The target was a 2Fe-2S ferredoxin-type domain-containing protein.

Target sequence: MPEILVTDRSGVQQAVGAEVDRSVMEIVRDAGFDDMVALCGGCCACATCHVYVDPEFVDRMPPISEDESDLLDTSQHRTEHSRLACQVQFTAALEGLRITIAPED

Starting binder: GEEEFMEFFLKNEDAFIDFMNLYMAAYRKVKREARKSPMSEEELDKRVKEIFHEYVDKEDLSDDLKKVFKETAEEMPYREAFKFINKTARLLQ

Here is the predicted structure of the unmutated complex.
């Protein structure tokens, strides 16, 4: 069963079950991470699903769109590893993906 | 002021979702414009408010809600509006 590793804002890492055809945001929320706010439901209207992706997975990530990048720019905590979890569809290439939920803005 | 608008949205979650979606759509449109024709921060702020007003006017909202949305956007520069939106969203969670 595929998994990803999610680190919450308190620094606690947990392995969570992942499914192809689900977004990373849906996977994290369904696992019960209260830190993941997604009021817009993943429609790329806000930056509340902001995560950092471990550099090991950079080359396996789907390309970032200009809209996603513009939304990330509204955050005070954007880094070169930032993604919106709702814009990342889980695929077999992302097995074992390590992410950290970004600080609140 | 800002506190008054936040209290309104905390009591009216559906209105807040509409406000947030329209505001962020206006911001994204202005950013696309700015990539083609660079803008100063002052020009960006003015343009975001202009586009937001247009989006609000086209939306199927009561006249009272349109007034609240426009007044909220005019209360603060766009960078402060992001903080307002994020804080309000967190409190509604």
């Amino acid at each position: 069963m595929p998994e990803i590793l999610v680190t919450d804002r308190s620094g606690v890492q947990q392995a969570v079950g992942a499914e192809v055809d689900r977004s990373v945001m849906e996977i994290v929320r369904d696992a019960g991470f209260d830190d993941m706010v997604a009021l817009c439901g993943g429609c790329c209207a806000c930056a509340t699903c902001h995560v950092y992706v471990d550099p090991e997975f950079v080359d396996r990530m789907p390309p970032i769109s200009e809209d996603e990048s513009d939304l990330l720019d509204t955050s005070q905590h954007r880094t070169e590893h930032s993604r919106l979890a709702c814009q990342v569809q889980f695929t077999a290439a992302l097995e074992g993906l390590r992410i950290t939920i970004a600080p609140e803005d | 002021g800002e506190e008054e608008f936040m209290e309104f949205f905390l009591k009216n979650e559906d209105a807040f979702i509409d406000f947030m979606n329209l505001y962020m759509a206006a911001y994204r449109k202005v950013k696309r414009e700015a990539r083609k024709s660079p803008m100063s921060e002052e020009e960006l702020d003015k343009r975001v408010k202009e586009i937001f007003h247009e989006y609000v006017d086209k939306e199927d909202l009561s006249d009272d809600l349109k007034k609240v949305f426009k007044e909220t956007a005019e209360e603060m520069p766009y960078r402060e509006a992001f903080k307002f939106i994020n804080k309000t969203a967190r409190l509604l969670q």

All structures and changes in binding described here were predicted by computation, and none was measured experimentally.

In round 1, the binder mutation Tyr27→Glu caused predicted affinity to fall sharply. In the starting design, Tyr27 on helix 2 lay against target Asp70 and Thr74 and hydrogen-bonded to the Asp70 backbone. With glutamate there, the binder could not be placed reliably on the target. The mutation removed an aromatic ring and brought a negative charge near an aspartate, and either may have contributed. The starting design remained the baseline.

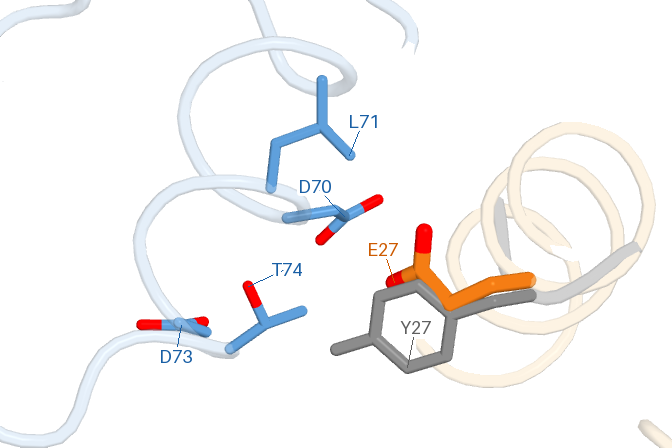
Tyr27→Glu is overlaid on the baseline pose near target Asp70 and Thr74, with the old side chain in gray, the new one in orange and target residues in blue. Throughout, dashed lines are the polar contacts of just the one model drawn; some don't hold up in repeat predictions, and the text doesn't count them.

Round 2 tested Arg35→Lys, also on helix 2, and the variant was predicted to bind far more weakly. Arg35 had rested against target Glu66 and formed salt bridges with Glu66 and Asp70, whereas the lysine variant had no dependable binding position. Lysine kept the positive charge, which suggested that bridging these carboxylates also required the longer reach and broad guanidinium group of arginine.

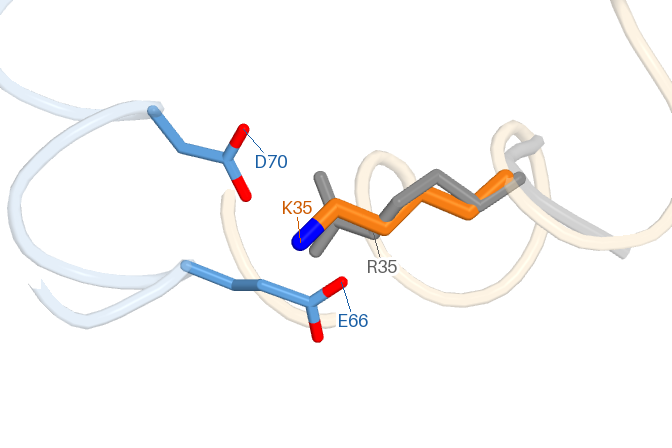
Arg35→Lys is superimposed on the baseline pose beside target Glu66 and Asp70.

Arg28→Tyr, in round 3, was predicted to weaken binding greatly. From helix 2, Arg28 had contacted target Asp67 and donated a hydrogen bond to the backbone of Cys44. The modelled complex became too uncertain to assign new contacts. A rigid ring may have fitted poorly where the flexible arginine had been accommodated.

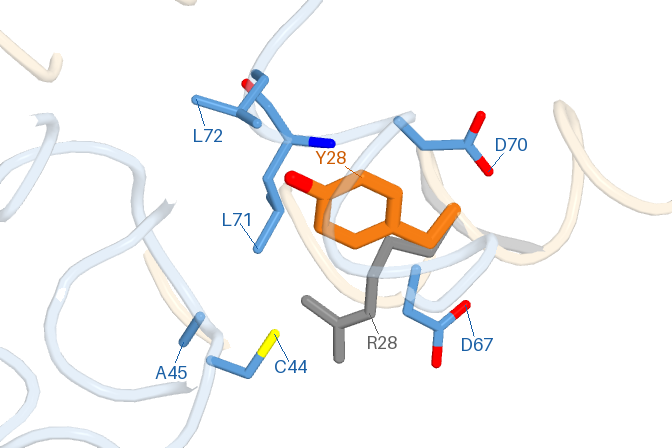
Arg28→Tyr is laid onto the baseline pose among target Cys44, Asp67, Asp70 and Leu71.

Round 4 introduced Arg28→Phe, and predicted affinity again fell steeply, with no well-defined complex. Because phenylalanine lacks the tyrosine hydroxyl, the shared outcome pointed to the bulk or flat shape of the ring as the likelier difficulty. Neither aromatic mutation was kept.

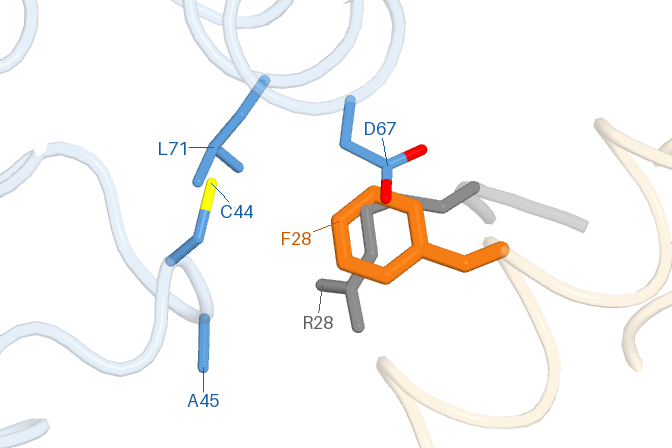
Arg28→Phe is shown with target Cys44, Ala45, Asp67 and Leu71.

With Arg28→Leu in round 5, the binder was predicted to bind more tightly. Leucine gave up the hydrogen bond to target Cys44, kept the contact with Asp67 and added packing against Asp70 and Leu71. Although this target helix is acidic, Leu71 and the carbon atoms of the nearby aspartates apparently offered a surface suited to a branched aliphatic side chain. The Leu28 variant became the baseline.

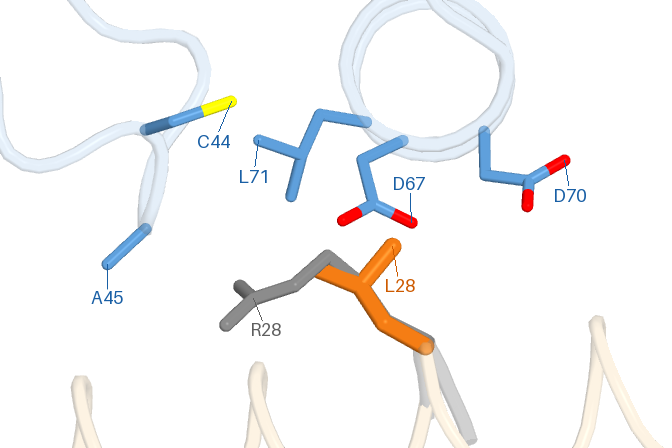
Arg28→Leu is shown beside target Cys44, Asp67, Asp70 and Leu71.

In round 6, Leu28→Ala lowered predicted affinity by a wide margin. Leucine had covered target Asp67, Asp70 and Leu71, but the alanine variant could not be positioned with confidence. A methyl group was probably too short to reach that surface, implying that nonpolar character alone was insufficient.

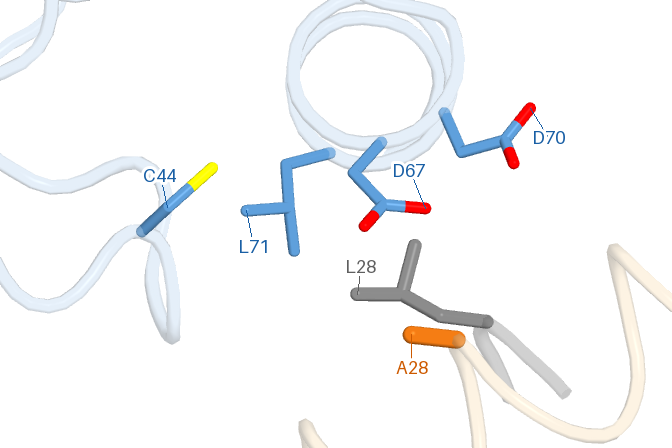
Leu28→Ala appears with target Asp67, Asp70 and Leu71.

Round 7 examined Ile17→Val on helix 2, which left predicted affinity essentially unchanged. Ile17 had touched target Leu39, while the shorter valine made no persistent contact with the target. That particular contact therefore seemed to contribute little. The baseline retained isoleucine.

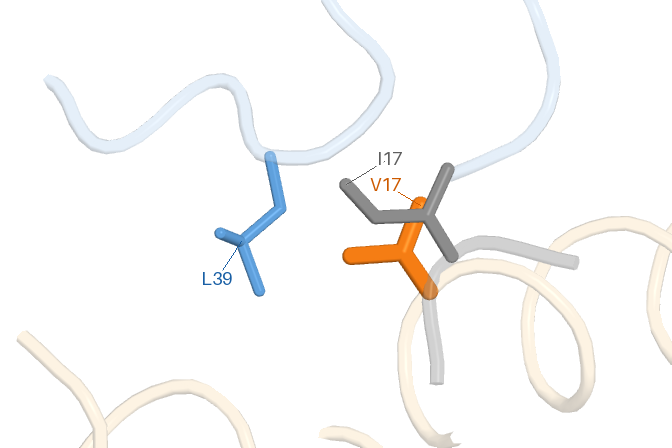
Ile17→Val is shown next to target Leu39.

The Lys83→Val variant of round 8 was predicted to bind about as well as the baseline. Lys83, on helix 5, had only grazed target Gln76, and valine did not engage the target consistently. The position appeared peripheral enough to tolerate the loss of both length and charge, and the mutation was not carried forward.

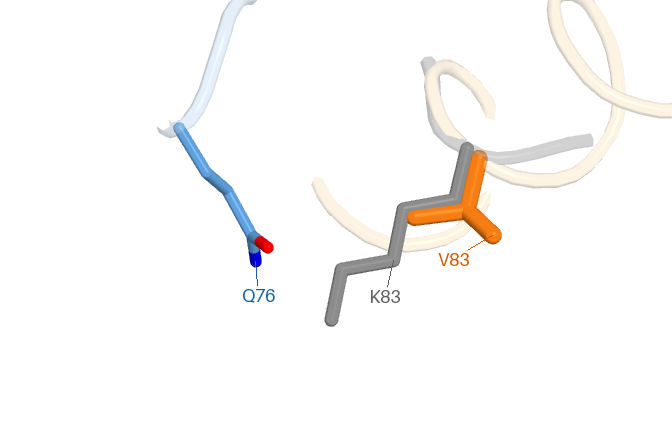
Lys83→Val is shown near target Gln76.

Round 9 combined Tyr27→Asn + Leu28→Lys, and the variant was predicted to bind much worse. Together, the original residues had covered target Asp67, Asp70, Leu71 and Thr74, and no reliable arrangement emerged without them. Lost packing was a plausible cause, evidently not offset by a positive charge near the acidic helix. The effects of the two mutations could not be separated.

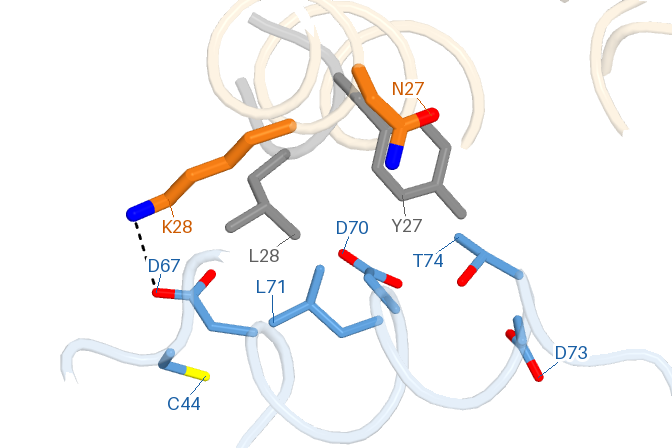
Tyr27→Asn + Leu28→Lys are drawn with target Asp67, Asp70, Leu71 and Thr74.

Leu28→Asn followed in round 10 and produced a large fall in predicted affinity. In place of the leucine packing around target Leu71, the prediction gave only an uncertain placement of the binder. Asparagine is close to leucine in size but ends in a polar amide that is costly to bury, so the site appeared to be sensitive to chemistry as well as volume.

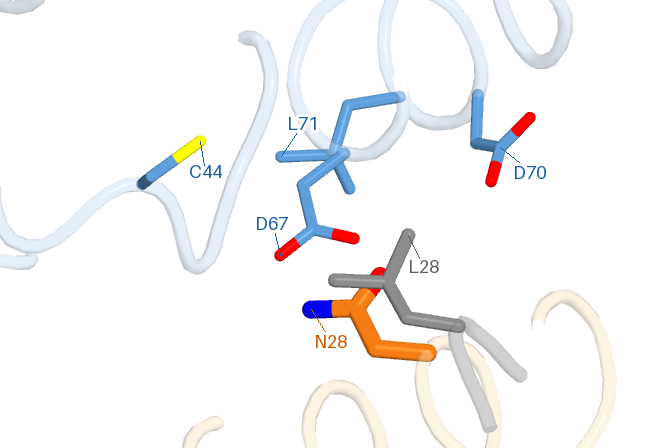
Leu28→Asn is shown against target Asp67, Asp70 and Leu71.

In round 11, Phe82→Met on helix 5 was predicted to weaken binding. Both side chains rested on target Thr74, so the contacts alone did not explain the difference. The rigid ring may have provided a broader, better-ordered surface than the flexible methionine. Phe82 stayed in the baseline.

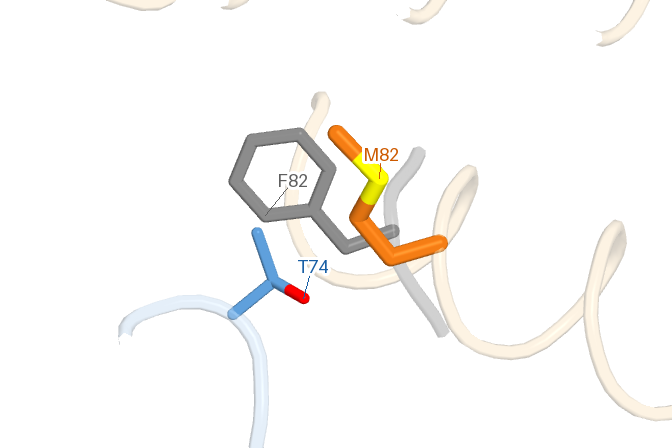
Phe82→Met is shown beside target Thr74.

Round 12 tested Phe16→Tyr on helix 2, and predicted affinity rose. Tyrosine lay against target Leu39 just as phenylalanine had, and the contact changes occurred elsewhere. Binder Met20 shifted from target Leu39 to Ala45, binder Tyr27 gained contact with target Leu71, and binder Arg79 formed a hydrogen bond to the backbone of target Asp73. The added hydroxyl had no evident partner on the target, so the benefit may have come from a small adjustment in how the binder sat. Tyr16 joined Leu28 in the baseline.

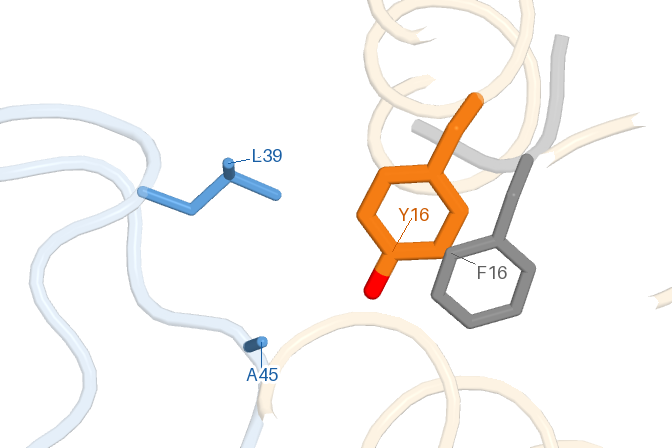
Phe16→Tyr appears with target Leu39 and Ala45.

Round 13 paired Tyr78→Leu + Asn86→Phe, both on helix 5, and the variant was predicted to bind better. Neither tyrosine nor leucine at position 78 made lasting contact with the target. Asn86 had touched target Cys46 and Thr48, whereas Phe86 spread across Ala47, Thr48, Thr74, Ser75 and Asp105. Elsewhere, binder Met24 gained contact with target Thr74, while binder Tyr27 lost its contact with target Leu71 and binder Gln93 lost a hydrogen bond to the target backbone at Ala38. The ring plausibly filled space among small target side chains, although this round alone could not apportion the gain. Both mutations entered the baseline.

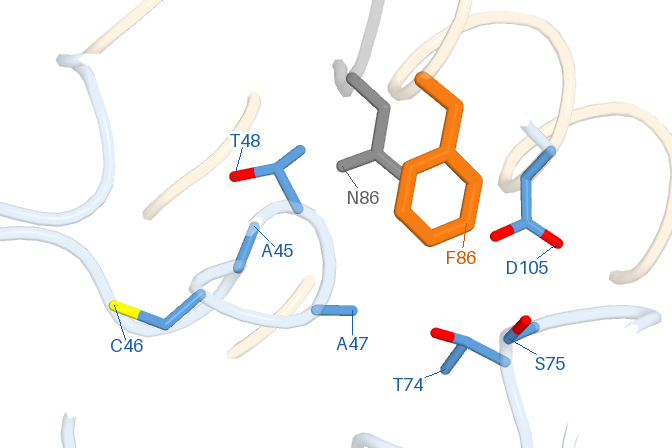
Asn86→Phe is shown among target Cys46, Ala47, Thr48, Thr74, Ser75 and Asp105.

With Met20→Ser + Leu28→Asp in round 14, predicted affinity dropped sharply. Met20, on helix 2, had only brushed target Ala45, while Leu28 had sat against Asp67, Asp70 and Leu71. The double mutant yielded no trustworthy complex. A carboxylate at position 28 would be expected to sacrifice nonpolar packing and repel the target aspartates, but a contribution from Ser20 could not be excluded.

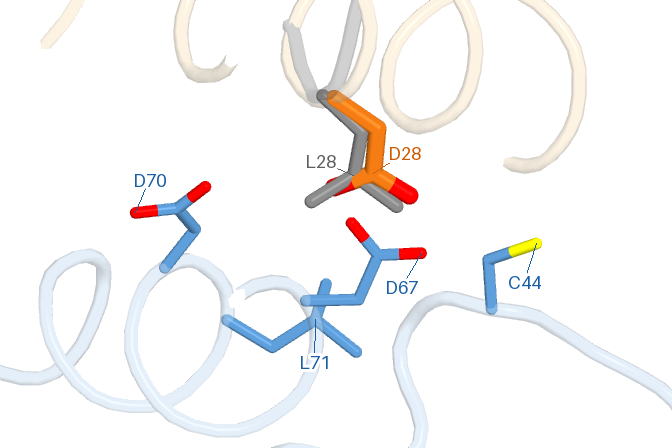
Leu28→Asp is overlaid on the baseline pose near target Asp67, Asp70 and Leu71.

Phe86→Tyr, in round 15, made no appreciable difference to predicted binding. Tyrosine preserved the packing against target Ala47, Thr48, Thr74 and Asp105, lost that against Ser75, and hydrogen-bonded to Thr74 and the Ala47 backbone. These bonds may only have repaid the cost of removing the hydroxyl from water. The baseline kept phenylalanine.

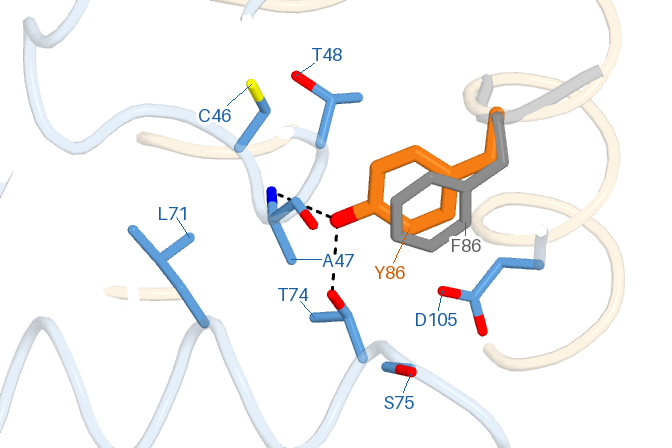
Phe86→Tyr is drawn with target Ala47, Thr48, Thr74, Ser75 and Asp105.

In round 16, the Asp63→Glu + Phe86→Asn variant was predicted to bind more weakly. Position 63, on helix 4, had no regular contact with the target in either form. Asn86 retained only Asp105 from the target patch that the ring had covered. Binder Met24 also lost contact with target Thr74, and binder Gln93 lost its hydrogen bond to the backbone of target Asp34. Since Leu78 was still present, the result supported Phe86 as the source of the gain in round 13, although the accompanying Glu63 prevented a clean test. Neither mutation was adopted.

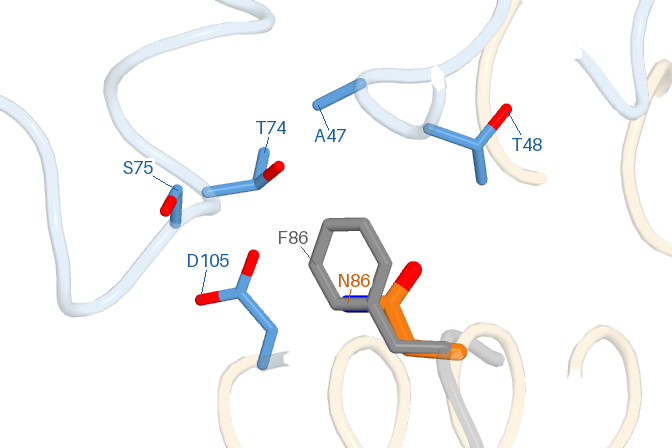
Phe86→Asn appears beside target Ala47, Thr48, Thr74, Ser75 and Asp105.

Round 17 introduced Leu28→Val, and predicted affinity fell. Valine still met target Asp67 and Leu71 but no longer reached Asp70, while binder Met20 regained contact with target Leu39. The shorter branched side chain thus preserved a defined complex but probably filled the site less completely. Leu28 was retained.

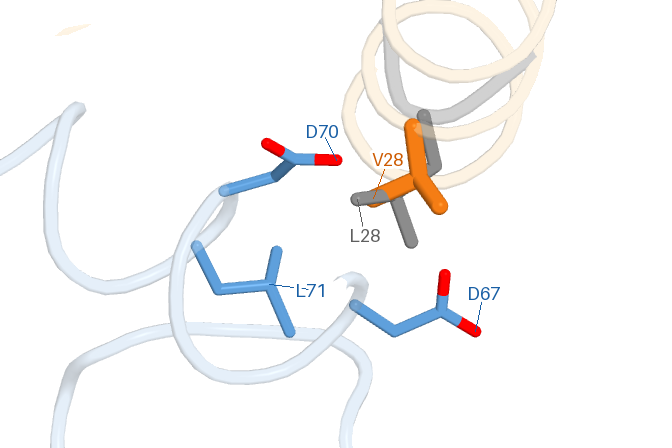
Leu28→Val is shown with target Asp67, Asp70 and Leu71.

The best design overall was the baseline established in round 13, carrying Phe16→Tyr + Arg28→Leu + Tyr78→Leu + Asn86→Phe. It was predicted to bind far more tightly than the starting design, and its interface was modelled with confidence.

Final binder: GEEEFMEFFLKNEDAYIDFMNLYMAAYLKVKREARKSPMSEEELDKRVKEIFHEYVDKEDLSDDLKKVFKETAEEMPLREAFKFIFKTARLLQ

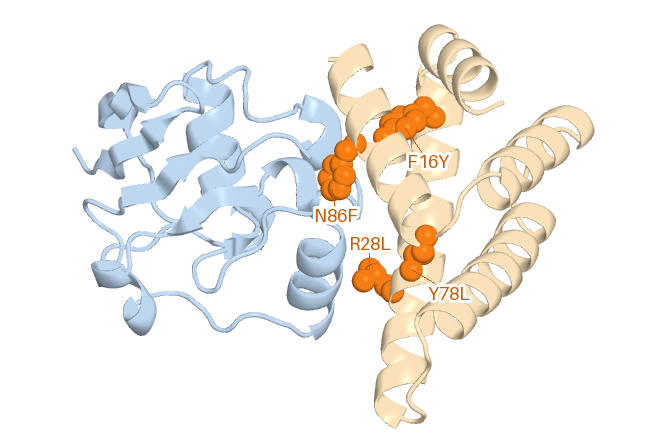
The whole final complex is shown with the target in pale blue, the binder in pale orange and the side chains that differ from the start as orange spheres.

Taken together, the predictions favored a binder that packed closely against the acidic target helix from Glu66 to Thr74 and paired positive side chains with its carboxylates. On binder helix 2, position 28 was best served by leucine, which outperformed both arginine and valine. Tyrosine was preferred at position 27, where it combined packing with a backbone hydrogen bond, as was arginine at position 35, opposite target Glu66 and Asp70. Salt bridges from binder Arg32 to target Asp67 and from binder Arg90 to target Glu104 were also present, but were not tested by mutation.

Elsewhere, the predictions favored aromatic side chains on the binder: phenylalanine at position 82 against target Thr74, phenylalanine or tyrosine at position 86 over the target patch around Ala47 and Thr48, and tyrosine at position 16 beside target Leu39. Binder positions 17 and 83 tolerated valine without benefit. The substitutions to avoid were aromatic rings, alanine or asparagine at position 28, glutamate at 27, lysine at 35 and methionine at 82. Lysine or aspartate at 28 and asparagine at 27 or 86 also appeared unfavorable, although that evidence came only from paired mutations.